The target was the WGR domain of chicken poly [ADP-ribose] polymerase 1.

Target sequence: SAHVFEKGGKIFSATLGLVDIVKGTNSYYKLQLLEDDRESRYWVFRSWGRVGTVIGSNKLEQMPSKEDAVEHFLNLYEEKTGNSWHSKNFTKYPKKF

Starting minibinder sequence: QSRLEQIILQMKAAMMKIVDIIFDALQRAGKYSRQMISDARDYGKEQVDYFLQDLLQELKKLQ

A model of the two together, with the target as the first chain:
Amino acid sequence: SAHVFEKGGKIFSATLGLVDIVKGTNSYYKLQLLEDDRESRYWVFRSWGRVGTVIGSNKLEQMPSKEDAVEHFLNLYEEKTGNSWHSKNFTKYPKKF
Amino acid sequence: QSRLEQIILQMKAAMMKIVDIIFDALQRAGKYSRQMISDARDYGKEQVDYFLQDLLQELKKLQ
């Protein structure tokens, strides 16, 4: 019924991990832009929690347009990682994915 | 084991409602943009999930 959006050779999906050795925690954050198989409908999907555990959540947001969905995805990616989705090089920042 | 997890999930549902109550009130107050409220609400809910999982792990050590 829906698939991960692809454009310009990029697949709009990221599975991010964050290890905190001091606390002994391993967190995940999954981010996807989804496109309806048939219609011009778009969603941004998020899933988060501690790796391998039962407590966590997800959020599926339907977006008003493709452009809004792309912008939201890019903003979330940058918020969580400190990196632009478009950058060629990834820099790991403290306390970020 | 199962009972403890069920209690934590009930706490989660209650805490998520409280988060929504707080941010709904802040949104009605109009001091912050809708986007700022939405971002803060999302961050708050993420922290609830992390906190409750960590709490669950600590409580399991007491059994």
């Amino acid at each position: 019924s829906a698939h991960v959006f692809e454009k310009g050779g990029k697949i709009f999906s990221a599975t991010l991990g964050l290890v905190d050795i001091v606390k002994g925690t391993n967190s995940y954050y999954k981010l996807q832009l989804l496109e309806d198989d048939r219609e011009s409908r778009y969603w941004v999907f998020r899933s988060w929690g501690r790796v391998g555990t039962v407590i966590g959540s997800n959020k599926l947001e339907q977006m008003p347009s493709k452009e809004d969905a792309v912008e939201h995805f890019l903003n979330l990616y940058e918020e969580k990682t400190g990196n632009s989705w478009h950058s060629k090089n990834f820099t790991k920042y403290p306390k970020k994915f | 084991q199962s009972r403890l997890e069920q209690i934590i999930l009930q706490m989660k549902a209650a805490m998520m409602k409280i988060v929504d109550i707080i941010f709904d009130a802040l949104q009605r107050a109009g001091k912050y943009s809708r986007q700022m409220i939405s971002d803060a609400r999302d961050y708050g809910k993420e922290q609830v999930d992390y906190f409750l999982q960590d709490l669950l792990q600590e409580l399991k050590k007491l059994q």

All structures and binding effects here were predicted by computation, and none was measured in an experiment.

The first step changed Tyr50 to Trp in the binder's second helix, where the tyrosine lay against target Ser27, Gly49 and Arg50. The mutation greatly weakened predicted binding, and the starting design remained the current lead. The variant could not be placed reliably on the target, perhaps because the larger indole did not fit this patch.

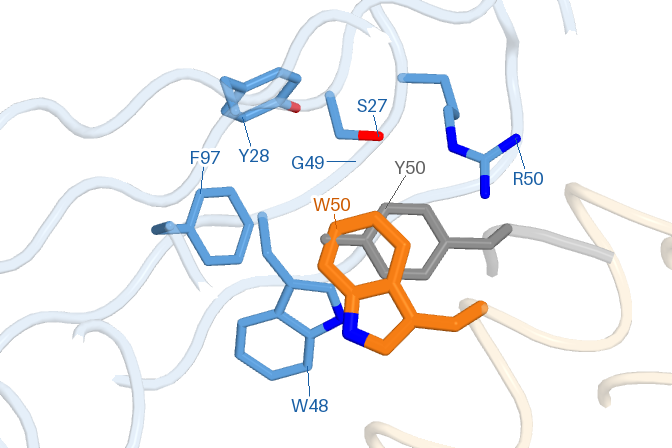
Tyr50 to Trp near target Ser27, Gly49 and Arg50, with the old side chain gray, the new one orange and target residues blue. These views use one predicted model apiece and draw its polar contacts as dashes; the text counts only contacts that most of the models share.

The next step combined Asp42 to Tyr and Gln53 to Phe in helix 2. Asp42 had formed salt bridges with target Arg46 and Lys59, while Gln53 touched target Arg50, Thr53 and Ile55, hydrogen bonding to the latter two. The variant was predicted to lose much of its affinity and was dropped. No dependable binding mode emerged, and either aromatic ring may have crowded the interface.

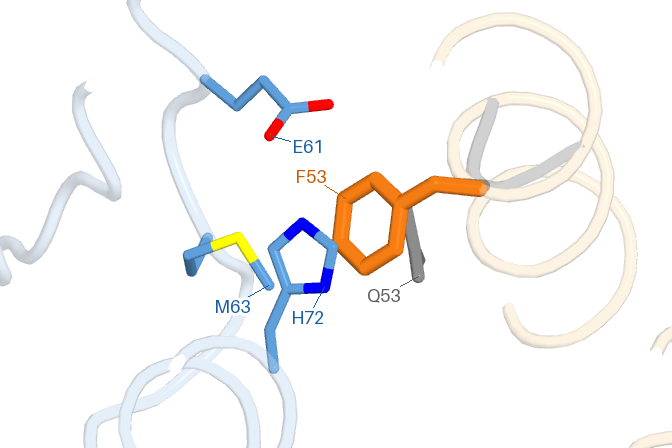
Gln53 to Phe, with the old binder overlaid on the new pose near target Glu61, Met63 and His72.

Arg34 to Lys altered a helix 2 residue with no lasting target contact. Under this mutation, computed affinity hardly moved, and Arg34 stayed. Binder Tyr50 gained a hydrogen bond to the backbone of target Tyr28, but the lysine itself remained unengaged, so swapping positive charges here probably mattered little.

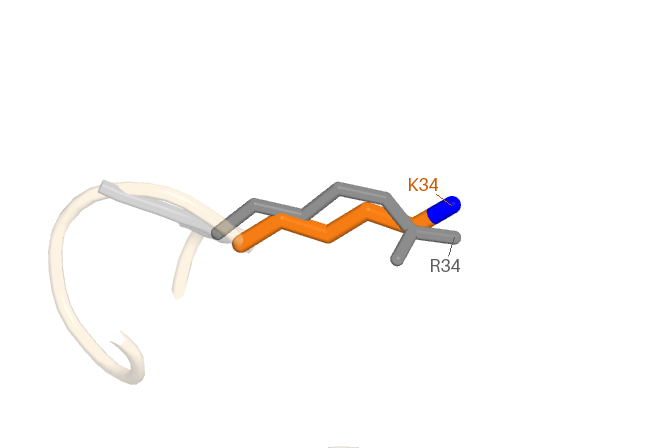
Arg34 to Lys, with no target residue near enough to draw.

Lys45 to Leu and Asp49 to Tyr came together in helix 2. Lys45 only grazed target Trp48, whereas Asp49 hydrogen bonded to target Trp48 and Ser57 and rested against Trp48 and Gly56. The pair sharply weakened modelled binding and was discarded. The complex became uncertain, plausibly because tyrosine could not reproduce the compact carboxylate's hydrogen bonds, though neither mutation was tested alone.

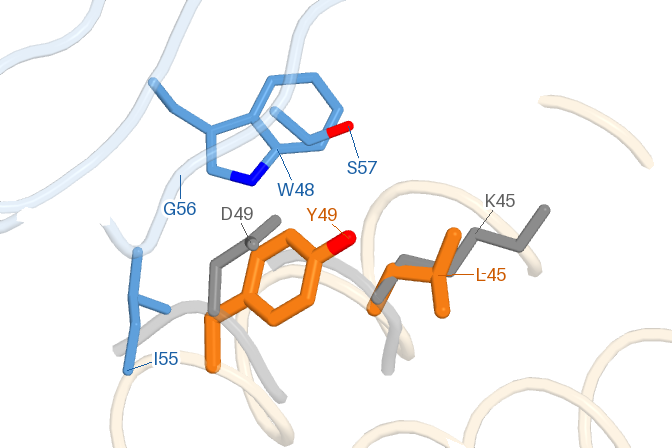
Asp49 to Tyr and Lys45 to Leu, with target Trp48, Ile55, Gly56 and Ser57.

In helix 1, Ile8 to Tyr replaced a side chain that leaned on target Ile55. The variant lost a great deal of predicted affinity and was not kept. Tyr8 still met Ile55, as did binder Glu5, but binder Leu9 lost that contact and binder Lys12 lost its hydrogen bond to the backbone of target Gly56. The bulkier ring may have shifted the helix.

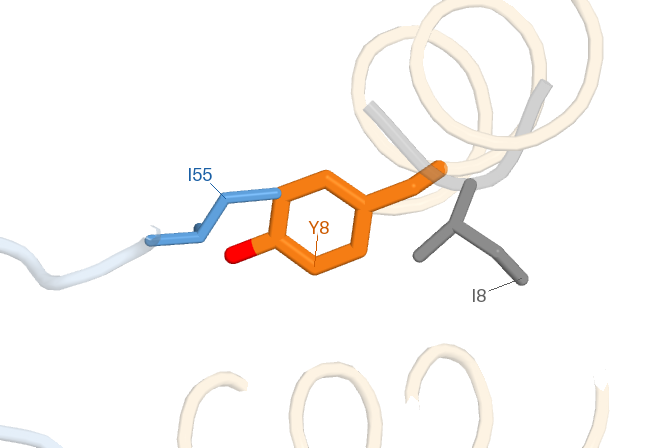
Ile8 to Tyr beside target Ile55.

Met16 to Asn was then paired with Tyr50 to Phe. Met16, in helix 1, brushed target Ser57, and Tyr50 covered target Ser27, Gly49 and Arg50. Predicted affinity moved far downward, leaving the current lead unchanged. Phe50 kept those contacts and added target Trp48, Asn16 had no stable partner, and binder Gln53 lost its hydrogen bond to the backbone of target Ile55. Losing the tyrosine hydroxyl or introducing asparagine, a poor helix former, could each have contributed.

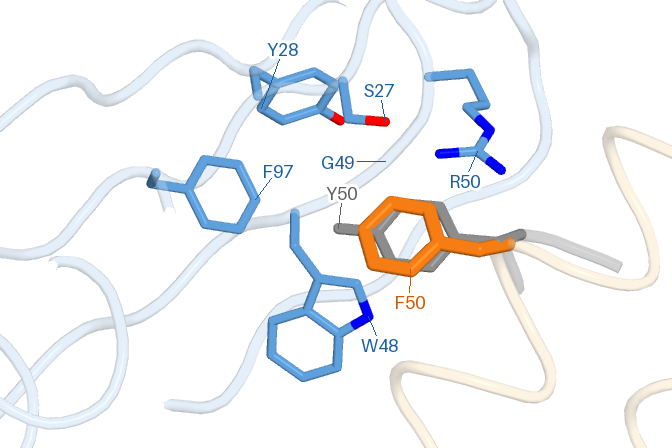
Tyr50 to Phe among target Ser27, Tyr28, Trp48, Gly49 and Arg50.

Gln53 to Ala shortened the helix 2 residue that touched target Arg50 and hydrogen bonded to target Thr53 and the Ile55 backbone. The mutation slightly improved predicted binding, and this variant became the current lead. Ala53 touched all three residues without the hydrogen bonds. Elsewhere, binder Glu5 reached target Val54, and binder Asp42 came near the like charge of target Glu61. A small, helix-favoring residue apparently made up for the lost polar bonds.

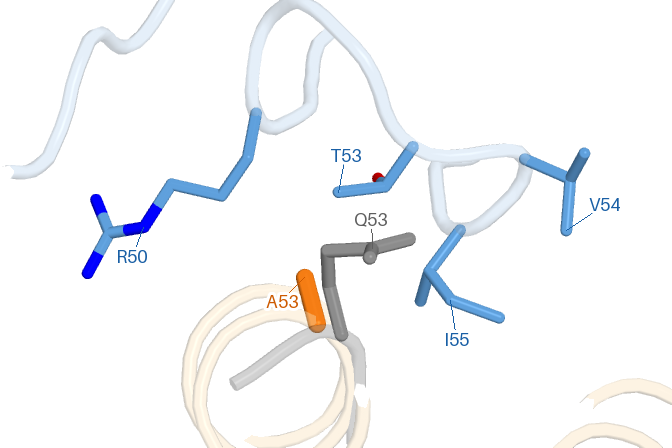
Gln53 to Ala, with target Arg50, Thr53, Val54 and Ile55.

Ser38 to Asp and Ala40 to Gly followed in helix 2. Ser38 had only skimmed target Lys59, and Ala40 made no regular contact. The variant was predicted to keep roughly the affinity of the current lead and was not adopted. Binder Glu46 gained a salt bridge to target Arg46, but neither new residue engaged the target, which may be why little changed.

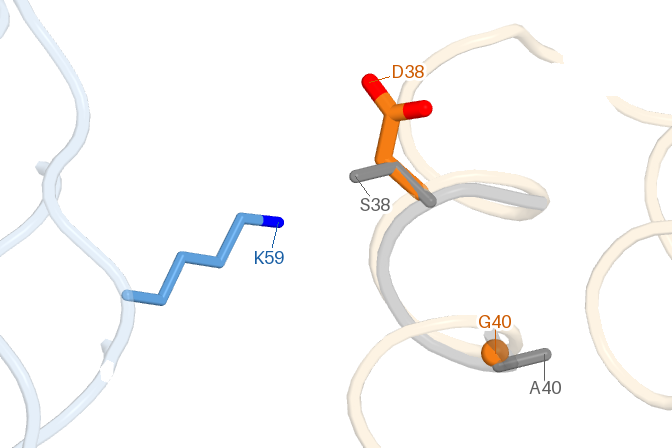
Ser38 to Asp and Ala40 to Gly, with target Lys59.

Met16 to Asn was next tried alone, again replacing the light contact with target Ser57. Modelled affinity moved downward, so Met16 was retained. Asn16 found no lasting partner, and target Ile55 lost contact with binder Leu56 while gaining binder Asp49. Methionine may support the binder's helices more than the interface itself.

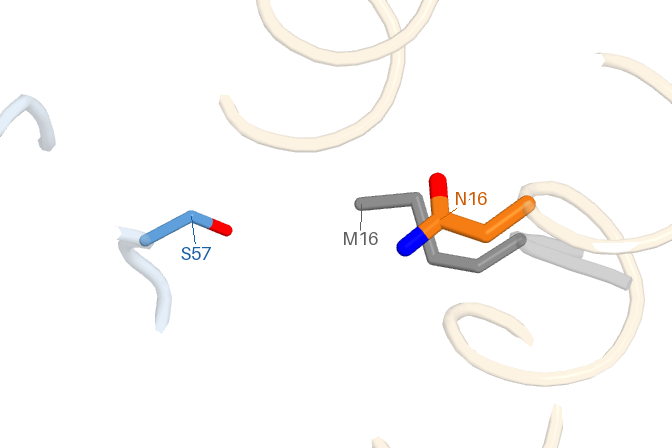
Met16 to Asn near target Ser57.

Asp42 to Thr and Glu46 to Leu removed two negative charges from helix 2. Asp42 bridged to target Arg46 and Lys59 but sat near target Glu61, while Glu46 lay on target Trp48 and paired with target Lys80. Together the mutations improved predicted binding, and both were carried forward. Thr42 nestled against target Arg46, Trp48 and Lys59 and hydrogen bonded to Lys59, and Leu46 met target Tyr29 and Trp48. Closer packing and less repulsion probably outweighed the lost salt bridges.

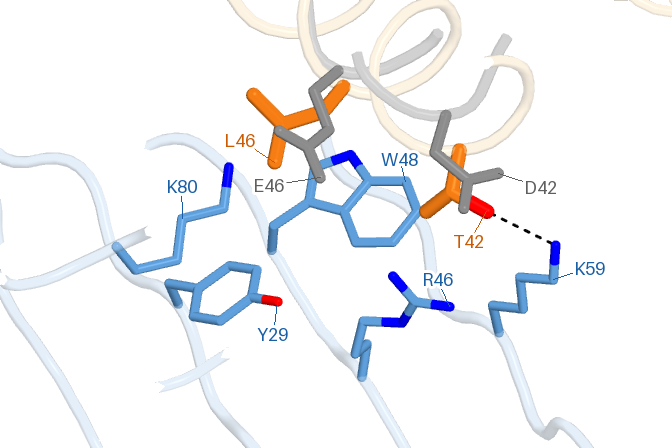
Asp42 to Thr and Glu46 to Leu, with target Tyr29, Arg46, Trp48, Lys59 and Lys80.

Leu46 to Glu reversed one of those mutations, removing the leucine from target Tyr29 and Trp48. The variant kept about the same computed affinity, and the current lead retained Leu46. Glu46 touched Trp48 and recovered its salt bridge with target Lys80. Either chemistry therefore seemed acceptable here, pointing to Thr42 as the main source of the preceding gain.

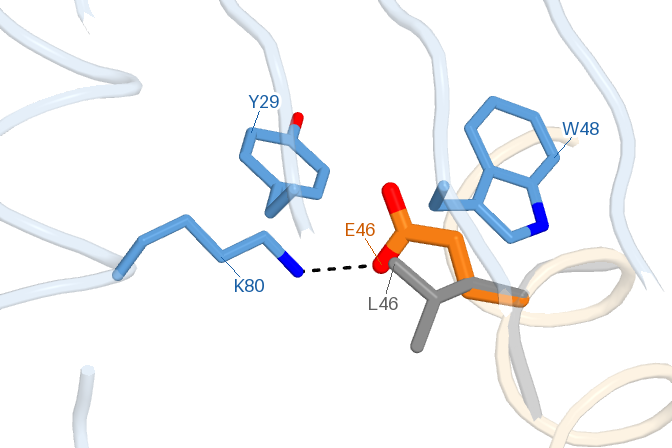
Leu46 to Glu, with target Tyr29, Trp48 and Lys80.

Leu46 to Thr was combined with Asp49 to Trp. Leu46 contacted target Tyr29 and Trp48, and Asp49 hydrogen bonded to target Trp48 and Ser57 while touching Ile55 and Gly56. Under these mutations, predicted affinity fell steeply, and both were rejected. The model gave no trustworthy arrangement. Tryptophan's bulk in a small polar site was a likely cause, although threonine may have contributed.

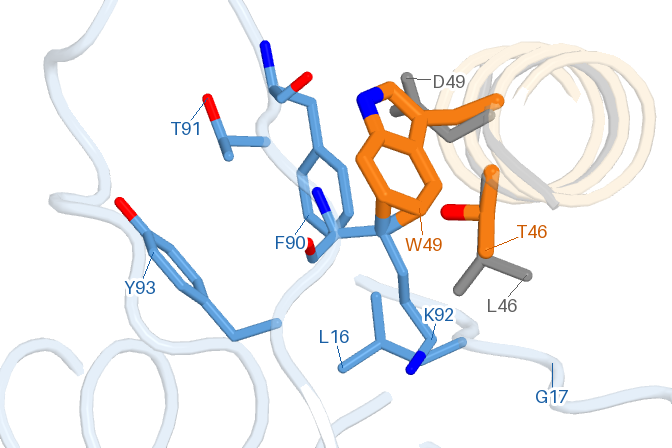
Asp49 to Trp and Leu46 to Thr, with the old binder overlaid on the new pose near target Leu16, Phe90 and Tyr93.

Another helix 2 step changed Asp39 to Leu and Ala53 to Trp. Asp39 scarcely reached target His72, and Ala53 sat against target Arg50 and Ile55. The pair strongly weakened modelled binding and was set aside. The binder's position was left in doubt, as in the earlier pair containing Phe53, suggesting that this site lacked room for a ring.

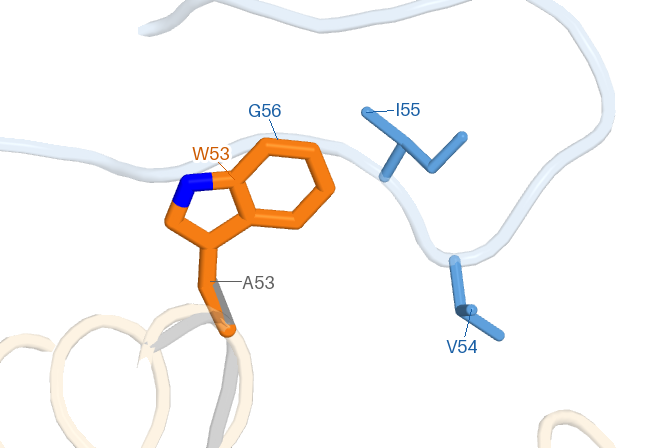
Ala53 to Trp, with the old binder overlaid on the new pose near target Val54, Ile55 and Gly56.

Tyr50 to Ala and Asp54 to His came next. Tyr50 now lay on target Ser27, Trp48 and Gly49 and hydrogen bonded to the Tyr28 backbone. Asp54, one helical turn along, formed salt bridges with target Lys23 and Arg50. The variant was predicted to lose considerable affinity and was dropped. No credible complex remained, presumably because a broad aromatic contact and a complementary charge disappeared together.

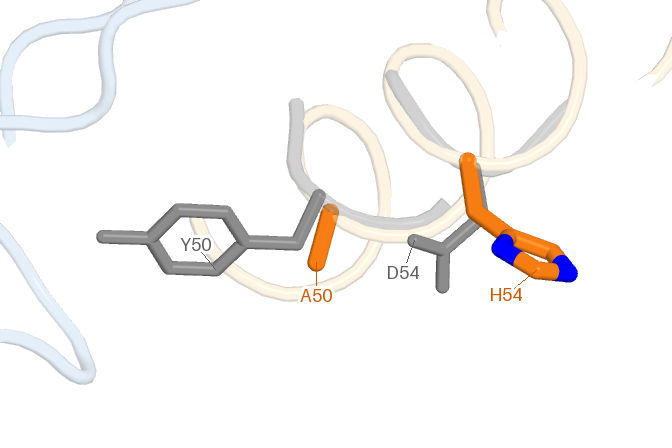
Tyr50 to Ala and Asp54 to His, with the old binder overlaid on the new pose and no target residue near enough to draw.

In helix 1, Glu5 to Asp accompanied Gln27 to Ala. Glu5 touched target Val54, while Gln27 had no consistent target partner. Predicted affinity moved upward, making this variant the current lead. Asp5 still touched Val54, binder Ile8 regained target Ile55, and binder Asp49 lost target Gly56. These small shifts did not clearly explain the gain, and neither mutation could be credited alone.

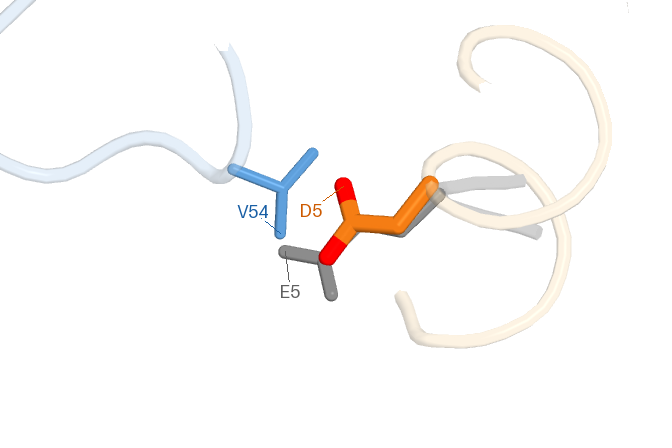
Glu5 to Asp beside target Val54.

Leu9 to Phe and Tyr50 to Ile involved both helices. Leu9 rested on target Val54, and Tyr50 supplemented its ring contacts with hydrogen bonds to the backbones of target Tyr28 and Gly49. The mutations greatly weakened computed binding and were not kept. No reliable pose was found. Isoleucine offered neither ring nor hydroxyl, though crowding by Phe9 was also possible.

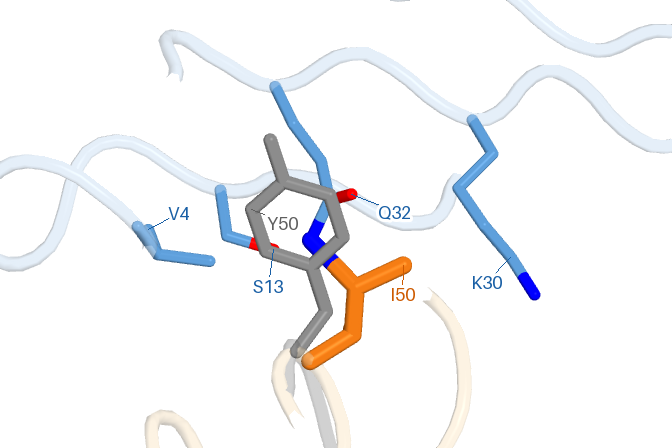
Tyr50 to Ile, with the old binder overlaid on the new pose near target Val4, Ser13, Lys30 and Gln32.

Leu9 to Phe was also tried with Asp49 to Leu, altering the contact with target Val54 and the residue hydrogen bonded to target Trp48 and Ser57. This variant lost much of its predicted affinity and was discarded. Its placement was unresolved. Leucine is close to aspartate in shape but cannot make those bonds, hinting that polarity mattered, although Phe9 again clouded the interpretation.

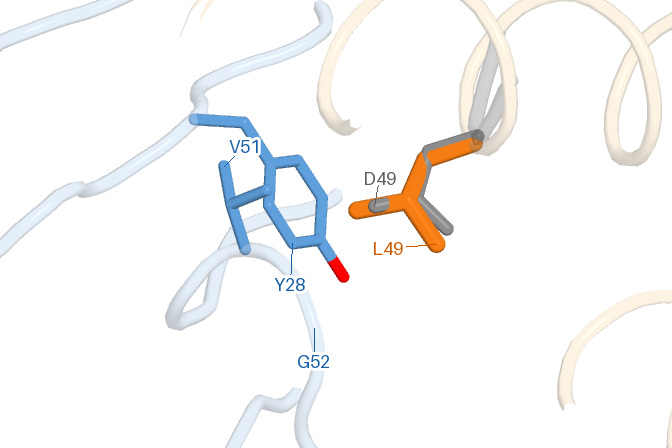
Asp49 to Leu, with the old binder overlaid on the new pose near target Tyr28, Val51 and Gly52.

Thr42 to Asp and Ala53 to Glu added negative charge to helix 2. Thr42 had contacted target Arg46, Trp48 and Lys59, and Ala53 had touched target Arg50 and Ile55. Modelled affinity dropped sharply, and the current lead stood. Despite the basic residues at both sites, no convincing complex appeared. Asp42 may have restored repulsion from target Glu61, and Glu53 may have put charge against nonpolar Ile55.

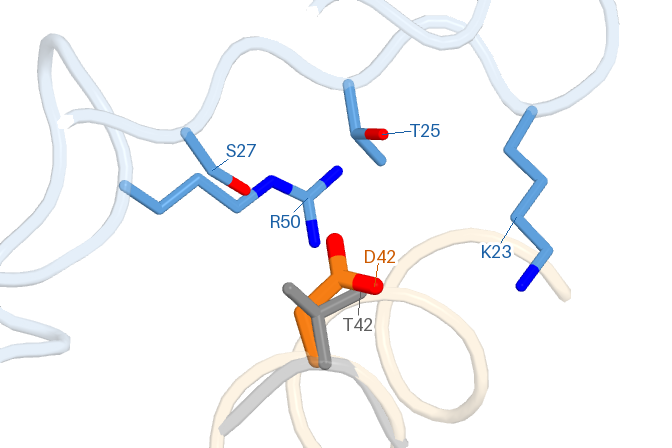
Thr42 to Asp, with the old binder overlaid on the new pose near target Lys23, Thr25, Ser27 and Arg50.

Gln57 to Leu replaced a helix 2 amide that hydrogen bonded to the backbone of target Lys23. The mutation severely weakened predicted binding and was rejected. Leu57 lay against target Thr53 instead. Farther away, binder Gln35 and Ser38 lost hydrogen bonds to target Glu61, and binder Thr42 lost target Arg46, suggesting that the glutamine had helped position the whole helix.

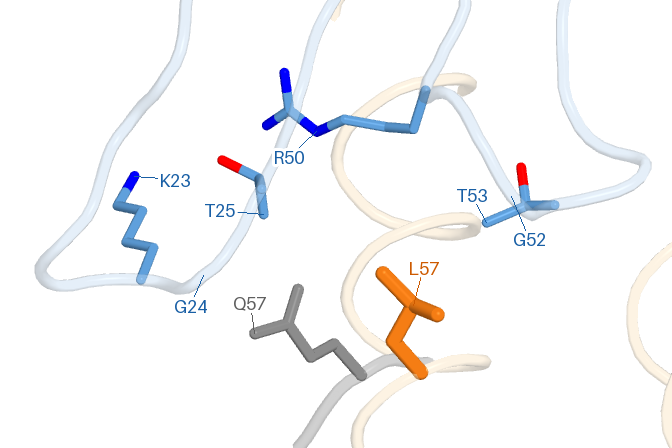
Gln57 to Leu, with target Lys23, Arg50 and Thr53.

The best design carried Glu5 to Asp, Gln27 to Ala, Asp42 to Thr, Glu46 to Leu and Gln53 to Ala. It was predicted to bind far better than the starting design, with a confidently modelled interface.

Final sequence: QSRLDQIILQMKAAMMKIVDIIFDALARAGKYSRQMISDARTYGKLQVDYFLADLLQELKKLQ

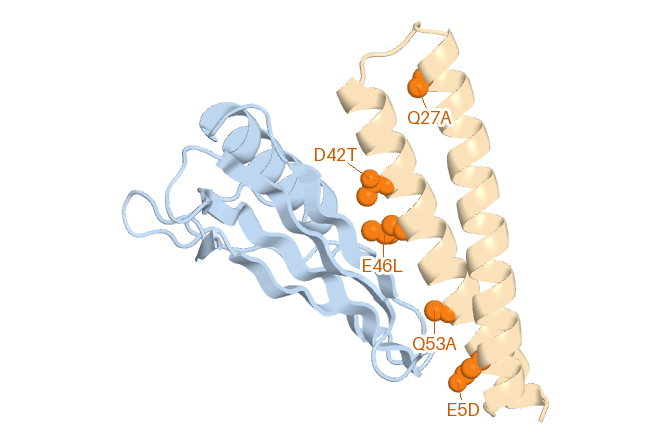
The final complex, with the target pale blue, the binder pale orange and side chains that differ from the start as orange spheres.

The predictions favored a binder whose second helix carried most of the interface. At its center were a small polar Asp49, bonded to target Trp48 and Ser57, and Tyr50, with a ring for packing and a hydroxyl for the target backbone. Binder position 42 favored a compact, neutral threonine beside target Arg46, Trp48 and Lys59, position 53 slightly favored alanine over glutamine, and position 46 accepted leucine or glutamate. Binder Asp54 supplied negative charge for target Lys23 and Arg50, and Gln57 an amide for the Lys23 backbone. From helix 1, aliphatic Ile8 and Leu9 covered target Ile55 and Val54, while Lys12 hydrogen bonded to target Gly56 and Ser57.

The single changes to avoid in the binder, according to the predictions, were tyrosine at 8, asparagine at 16, tryptophan at 50 and leucine at 57. Paired mutations also argued, less directly, against other replacements of Tyr50, hydrophobic or aromatic residues at 49, rings at 53, and acids at 42 and 53 together, however inviting the target's nearby positive charges looked.